User: The target is a bacterial EVE domain-containing protein.

Target sequence: MRAYIFQSMPDRFDLSVKLSPQSADAWYATRYRTKMNPGDIVFFWMGGDPKFRGLYGWGTIQSLPYFKKEWNAWAVDIKYDVKFANHIRYEVLLKDHILREMLIFRVKIGTNFLLDDKQLKSLIGLISNMNQTIPNIYQNGN

Starting binder: PDDILKLILKAPGSRRKILLKFYDKYVKKKSNGEDSSSAKKELIEAVGIVFPEYDNEELEKMVN

Here is the predicted structure of the unmutated complex.
Amino acid sequence: MRAYIFQSMPDRFDLSVKLSPQSADAWYATRYRTKMNPGDIVFFWMGGDPKFRGLYGWGTIQSLPYFKKEWNAWAVDIKYDVKFANHIRYEVLLKDHILREMLIFRVKIGTNFLLDDKQLKSLIGLISNMNQTIPNIYQNGN
Amino acid sequence: PDDILKLILKAPGSRRKILLKFYDKYVKKKSNGEDSSSAKKELIEAVGIVFPEYDNEELEKMVN
Repeated sequence: MRAYIFQSMPDRFDLSVKLSPQSADAWYATRYRTKMNPGDIVFFWMGGDPKFRGLYGWGTIQSLPYFKKEWNAWAVDIKYDVKFANHIRYEVLLKDHILREMLIFRVKIGTNFLLDDKQLKSLIGLISNMNQTIPNIYQNGN
Repeated sequence: PDDILKLILKAPGSRRKILLKFYDKYVKKKSNGEDSSSAKKELIEAVGIVFPEYDNEELEKMVN
């Protein structure tokens, strides 16, 4: 089981509006096409302006990566599962010494970022400590 | 020069500068005899974000 961060920009895809629990969407799968599987977890990030920058919720990969003719690019299907009551601002993640080393803070571009085991554990702990819903697969003993 | 540096130099302006920071970190650790494995992994991941047409195995082969 793997987990990812998928990044959008507010002027291209406004997660604060579009992230609707139980709804479905397709996202670019520009990286990790041999690793992404149905059931993998995605945390949704909005980049750009610091006012909006951070995590907005999470969802579940619903398909293997496939070539989407309409985009002339690879995609995966997503179900949105949880929208956070308030987005988790990027500054909160920067205070965590594991999470501040994530490539999303260092490269600042790109759509798909793979979380390693330490980053995932720290992120789940952070979300849980903020009384937000975590994926069920992490609730029972991890 | 190794092939990953040649690829990095093809990146446009600000992306090239970001990738060169990862490259310089790796090269410095390697030249100092330090453990460079983490810096190498970060470099490969960062280059792969900018050049998604290459997978990690291909990028690994480009690093000296």

Advisor: All structures and binding outcomes discussed here are computed rather than measured.

User: What does Lys25His do in the binder's second helix?

Advisor: Lys25 has no assignable partner, because the starting binder cannot be placed reliably on the target. The mutation is predicted to be neutral and is not kept. Placement stays uncertain with histidine.

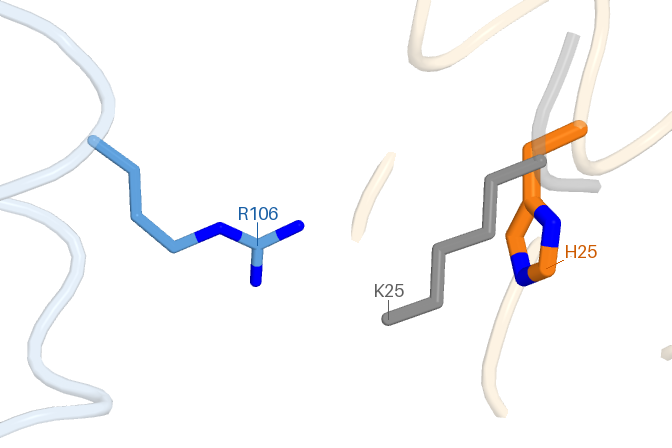
Lys25His near target Arg106, with the old side chain gray, the new one orange and target residues blue. Throughout, dashed lines are the polar contacts of just the one model drawn; the text counts only contacts that most of the models share.

User: And Asp24Glu, next door?

Advisor: Asp24 has no known contacts either. Expected affinity is unchanged, so the parent sequence stays. Lengthening this acid does not settle how the binder sits.

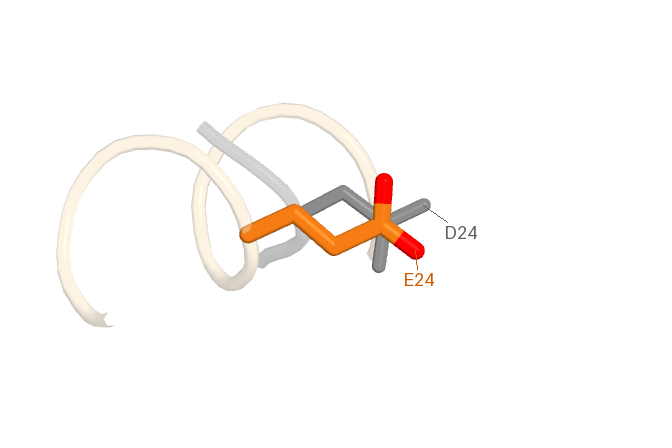
Asp24Glu, with no target residue close enough to draw.

User: What about Ala46Met+Gly48Trp+Tyr54Trp?

Advisor: Ala46 and Gly48 lie in helix 3 and Tyr54 in the following loop, all without defined partners. The step is expected to hurt and is dropped. The bulkier binder has no dependable interface to explain why.

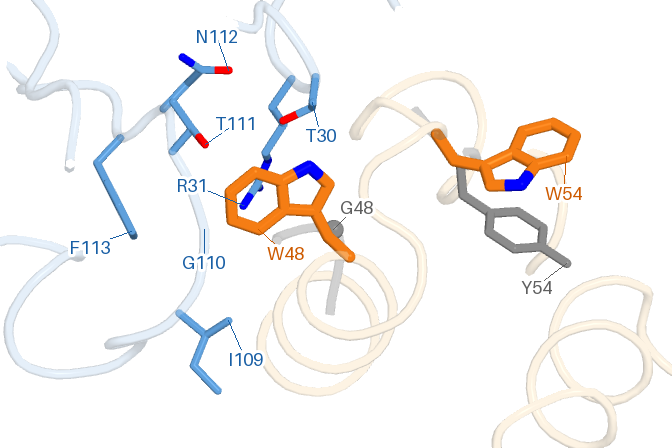
Gly48Trp+Tyr54Trp, with target residues including Arg31, Ile109 and Phe113.

User: How does Lys25Gln+Ala46Met fare?

Advisor: Neither original residue has established contacts. The pair gives a predicted loss and is discarded. Placement remains unresolved, and although Ala46Met recurs, nothing isolates its effect.

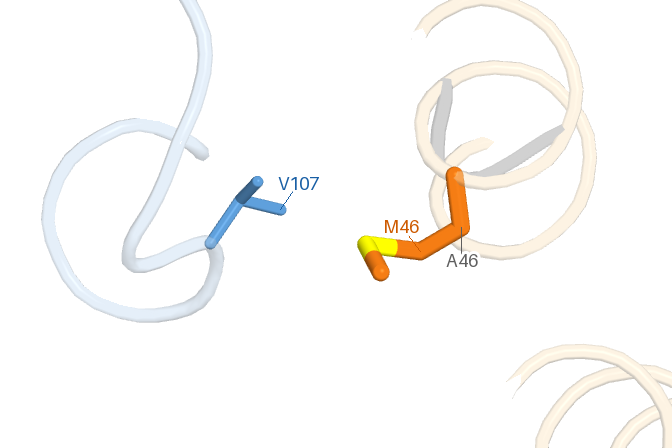
Ala46Met near target Val107, with the old binder laid onto the new pose.

User: And Arg15Met+Ile49Pro?

Advisor: What Arg15 in helix 2 and Ile49 in helix 3 touch is uncertain. This step is predicted to be harmful, leaving the parent sequence as it is. Proline may disrupt helix 3, though no reliable structure supports that explanation.

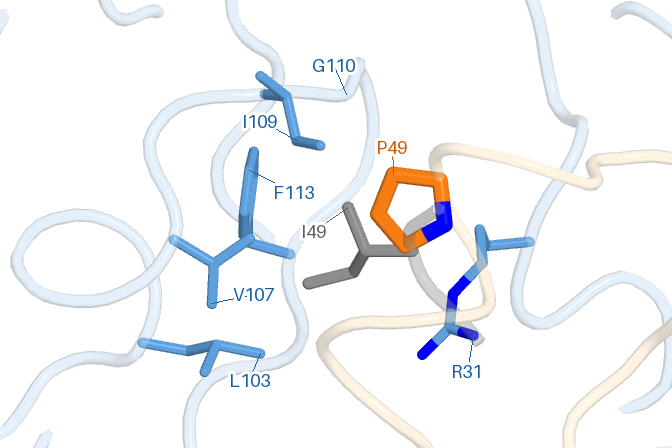
Ile49Pro, with target residues including Arg31, Val107 and Phe113.

User: What happens with Lys25Glu+Ser38Lys+Asp55Glu?

Advisor: These positions, in helix 2, helix 3 and the following loop, start without clear partners. The step is expected to enhance affinity and becomes the parent sequence. The binder now has a defined placement: Glu25 forms a salt bridge with target Arg106, Glu55 forms another with target Arg33, and Lys38 grazes target Glu101. Complementary charges probably help orient it, but no single mutation can take the credit.

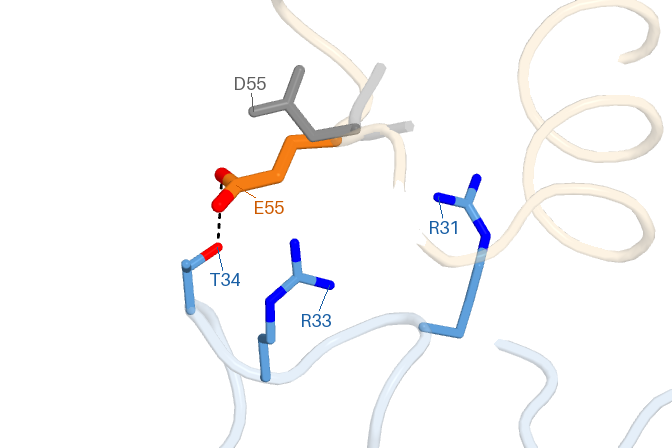
Asp55Glu beside target Arg31, Arg33 and Thr34.

User: What does Arg15Leu+Pro52His do?

Advisor: Arg15 rests against target Ile109, and Pro52, in the loop, against target Thr30. The pair is predicted to be harmless but no improvement, and is not kept. Both contacts survive, and His52 also reaches target Arg31, apparently to little effect.

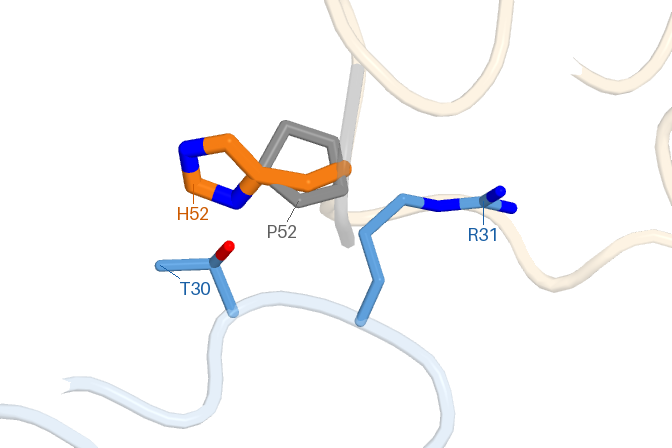
Pro52His beside target Thr30 and Arg31.

User: And Gly48Trp alone?

Advisor: Gly48 only brushes target Arg31. The mutation brings a predicted gain and is carried forward. Trp48 lies against target Arg31 and Tyr32, and binder Ile49 now meets that arginine too. The newly covered surface plausibly outweighs losing Glu55's salt bridge to target Arg33 and Asn56's hydrogen bond to target Arg31.

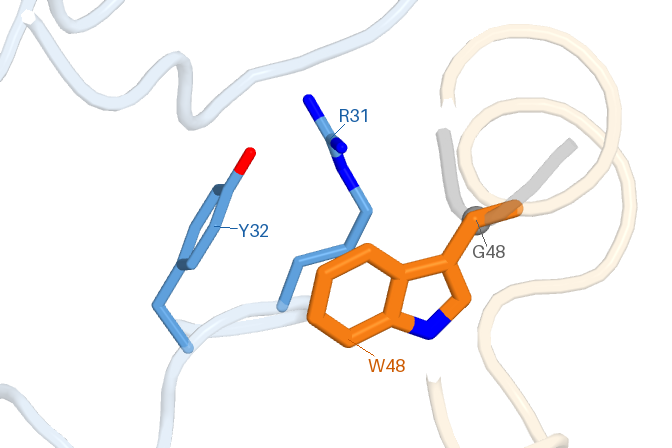
Gly48Trp beside target Arg31 and Tyr32.

User: What about Phe22Met+Ile49Met?

Advisor: Phe22, in helix 2, sits against target Leu103, Arg106 and Val107, while Ile49 nestles among target Arg31, Leu103, Val107, Ile109 and Phe113. The predicted loss is large, and the step is rejected. The binder can no longer be placed reliably. Flexible methionines may fit this mostly hydrophobic patch less well than a rigid ring and a branched chain.

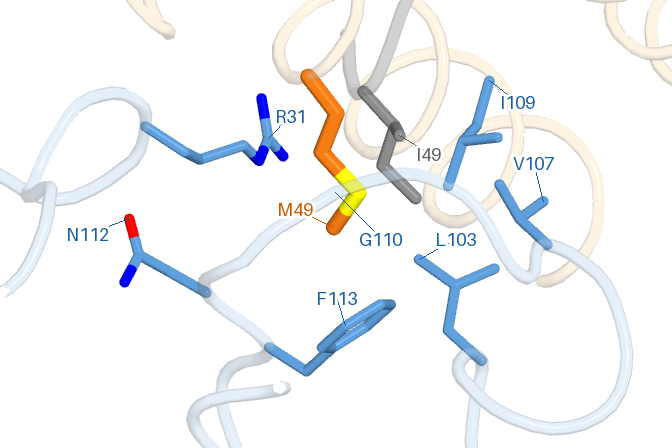
Ile49Met, with target residues including Leu103, Ile109 and Phe113.

User: How about Phe22Tyr+Glu45Asp+Ile49Val?

Advisor: Phe22 and Ile49 cover that patch, while Glu45, in helix 3, makes a salt bridge with target Arg31 and a hydrogen bond with target Tyr32. By the model, this variant is far less likely to bind, so it is dropped. No dependable interface remains. Adding a hydroxyl and shortening two side chains could each spoil a close fit.

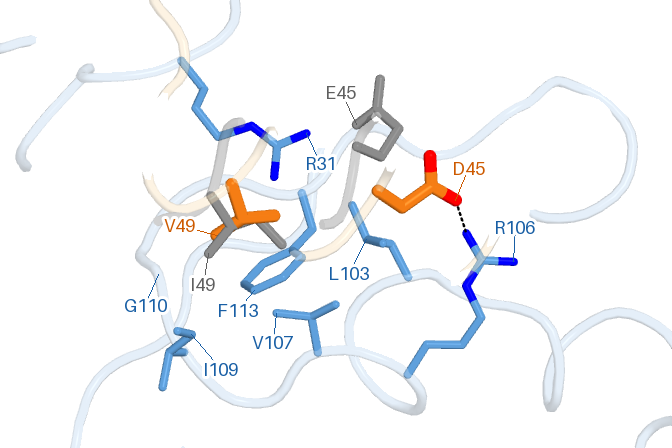
Glu45Asp+Ile49Val, with target residues including Arg31, Leu103 and Phe113.

User: And Glu25Asp+Glu42Arg+Ile49Trp?

Advisor: Glu25 and helix 3's Glu42 both pair with target Arg106, and Ile49 occupies the hydrophobic patch. The step is expected to reduce affinity sharply and is discarded. Placement becomes uncertain again. Arg42 may repel the target arginine, and tryptophan may be too bulky at position 49.

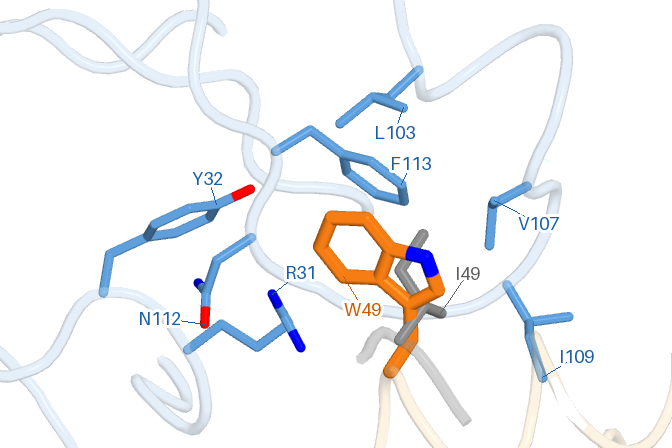
Ile49Trp, with target residues including Arg31, Tyr32 and Phe113.

User: What does Arg15Phe+Ile49Val+Pro52Asp give?

Advisor: Arg15 touches target Ile109, Ile49 the hydrophobic patch, and Pro52 target Thr30. The combination is predicted to be very harmful, so the parent sequence stands. The binder loses its defined position. Every step replacing Ile49 has fared poorly, suggesting that its shape matters, although it never changes alone.

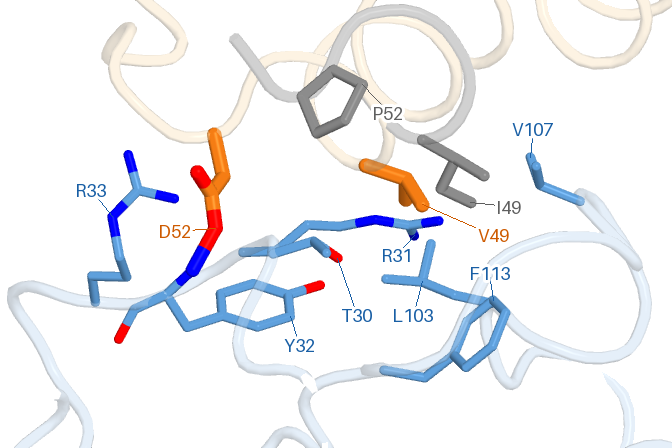
Ile49Val+Pro52Asp, with target residues including Thr30, Arg31 and Phe113.

User: And Glu42Asp?

Advisor: Glu42 forms a salt bridge with target Arg106. Shortening it is expected to help, and the mutation is kept. Asp42 makes the same bridge, so the contacts do not explain the difference. Perhaps the shorter side chain gives up less freedom on binding.

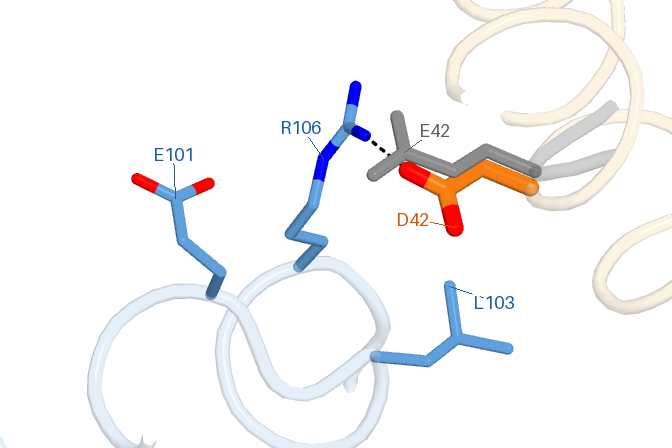
Glu42Asp near target Glu101, Leu103 and Arg106.

User: What about Asp24Asn?

Advisor: Asp24 makes no lasting contact with the target. Predicted affinity is about the same, and the mutation is not adopted. Asn24 finds no partner either, which probably explains why the charge matters little.

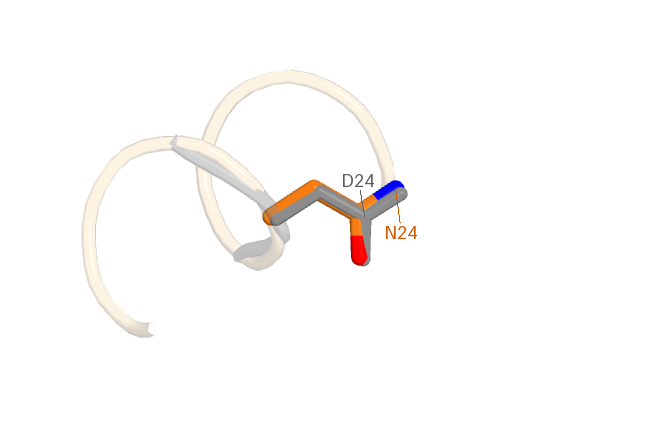
Asp24Asn, with no target residue near enough to show.

User: How does Ala46Val+Trp48Gln+Asn56Asp fare?

Advisor: Ala46 skims target Leu103 and Val107, Trp48 leans on target Arg31 and Tyr32, and Asn56, in helix 4, has no steady partner. The step is predicted to be helpful and becomes the parent sequence. Val46 still makes only glancing contact. Gln48 gives up the tyrosine but stays against the arginine and hydrogen-bonds to it, while Asp56 forms a salt bridge with target Lys35. Binder Asp42 also gains contact with target Leu103, and Ile49 with target Gly110. The new polar pairings may account for the benefit.

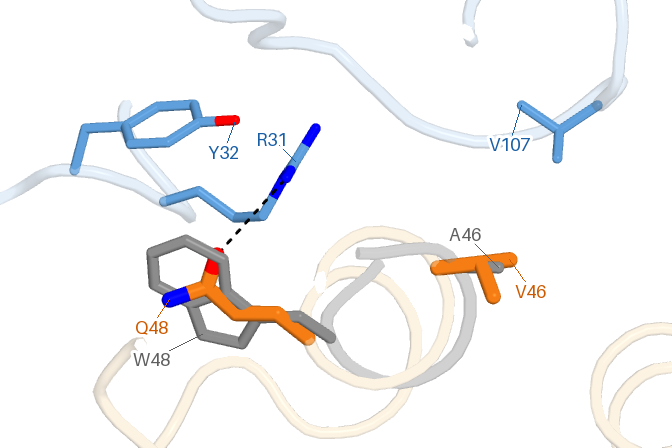
Ala46Val+Trp48Gln near target Arg31, Tyr32 and Val107.

User: And Glu45Gln+Gln48His?

Advisor: Glu45 bridges to target Arg31, hydrogen-bonds to target Tyr32 and touches target Leu103, while Gln48 lies against that arginine and hydrogen-bonds to it. The variant is more likely to bind, by the model, and both mutations are kept. Gln45 loses the salt bridge and leucine contact but hydrogen-bonds to both Arg31 and Tyr32. His48 retains the arginine contacts and recovers the tyrosine. Its ring may combine tryptophan's packing with glutamine's hydrogen bonding, though the two mutations' effects cannot be separated.

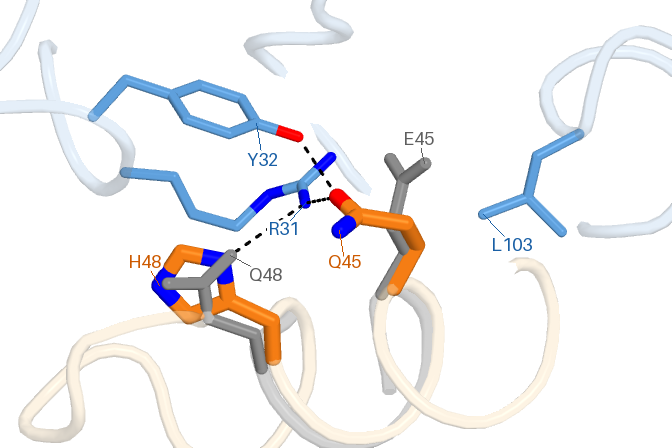
Glu45Gln+Gln48His near target Arg31, Tyr32 and Leu103.

User: What does Glu25Lys do?

Advisor: Glu25 pairs with target Arg106. Restoring the original lysine is expected to reduce affinity, so glutamate stays. Lys25 has no steady partner, binder Phe22 loses contact with that arginine, and binder Lys38 loses a hydrogen bond to the backbone of target Glu101. This single mutation suggests that the acid helps hold the surrounding interface together.

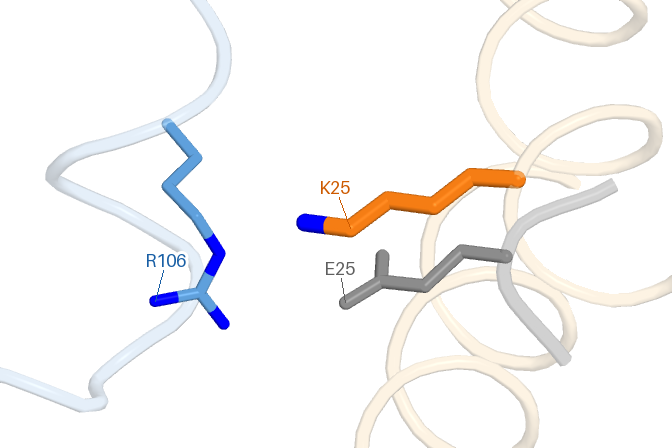
Glu25Lys near target Arg106.

User: And Phe22Trp+Val50Leu?

Advisor: Phe22 contacts target Leu103, Arg106 and Val107, while Val50, in helix 3, just reaches target Ile109. The result is a predicted loss, and the pair is dropped. Leu50 settles against that isoleucine, and binder Gln45 and Val46 against target Leu103. However, Trp22 misses target Arg106, and Glu25's salt bridge and Lys38's hydrogen bond disappear. The larger ring may disturb polar contacts worth more than the added packing.

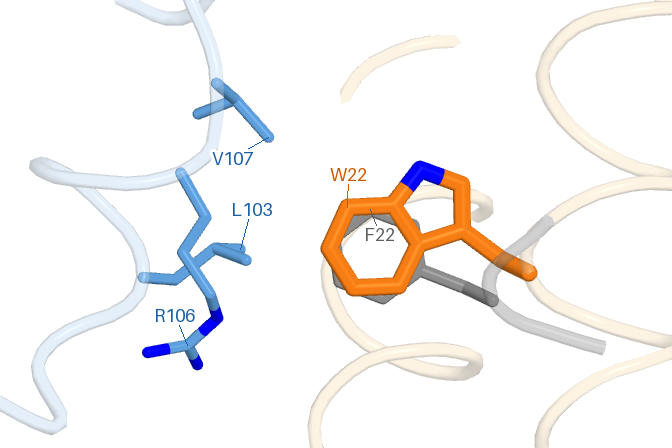
Phe22Trp near target Leu103, Arg106 and Val107.

User: Which design is best overall?

Advisor: It is the parent sequence reached with Glu45Gln+Gln48His: PDDILKLILKAPGSRRKILLKFYDEYVKKKSNGEDSSKAKKDLIQVVHIVFPEYEDEELEKMVN

By the model, it is far more likely to bind than the starting binder, and its interface is predicted with confidence.

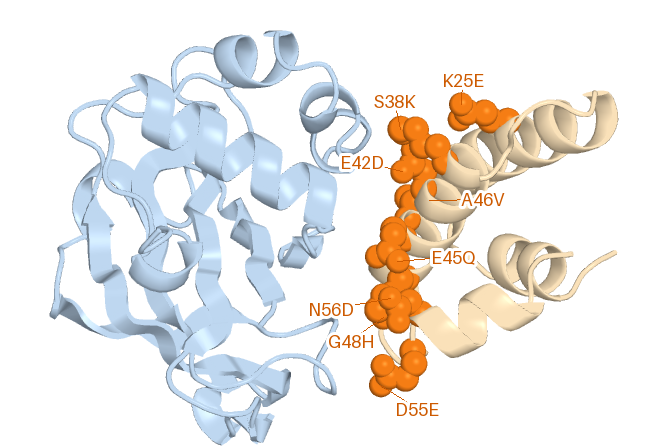
The final complex, with the target pale blue, the binder pale orange and side chains that differ from the start as orange spheres.

User: What does this target want from a binder?

Advisor: The predictions favor a closely fitted hydrophobic center, with Phe22 against target Leu103, Arg106 and Val107, and Ile49 against target Arg31, Ile109, Gly110 and Phe113. Beside it, target Arg31 and Tyr32 appear to suit a hydrogen-bonding side chain such as Gln45 and a polar ring such as His48.

Complementary charges surround this center. Binder Glu25 and Asp42 pair with target Arg106, and binder Asp56 and Glu57 with target Lys35, while Glu55 hydrogen-bonds to target Thr34. Binder Lys41 pairs with target Asp116, and Lys38 with target Glu101, despite lying near the positive Arg106.

The predictions argue against lysine at position 25 once this interface has formed. They also discourage replacing Phe22 or Ile49, even conservatively, or putting a positive charge at position 42, although that evidence comes only from combined mutations.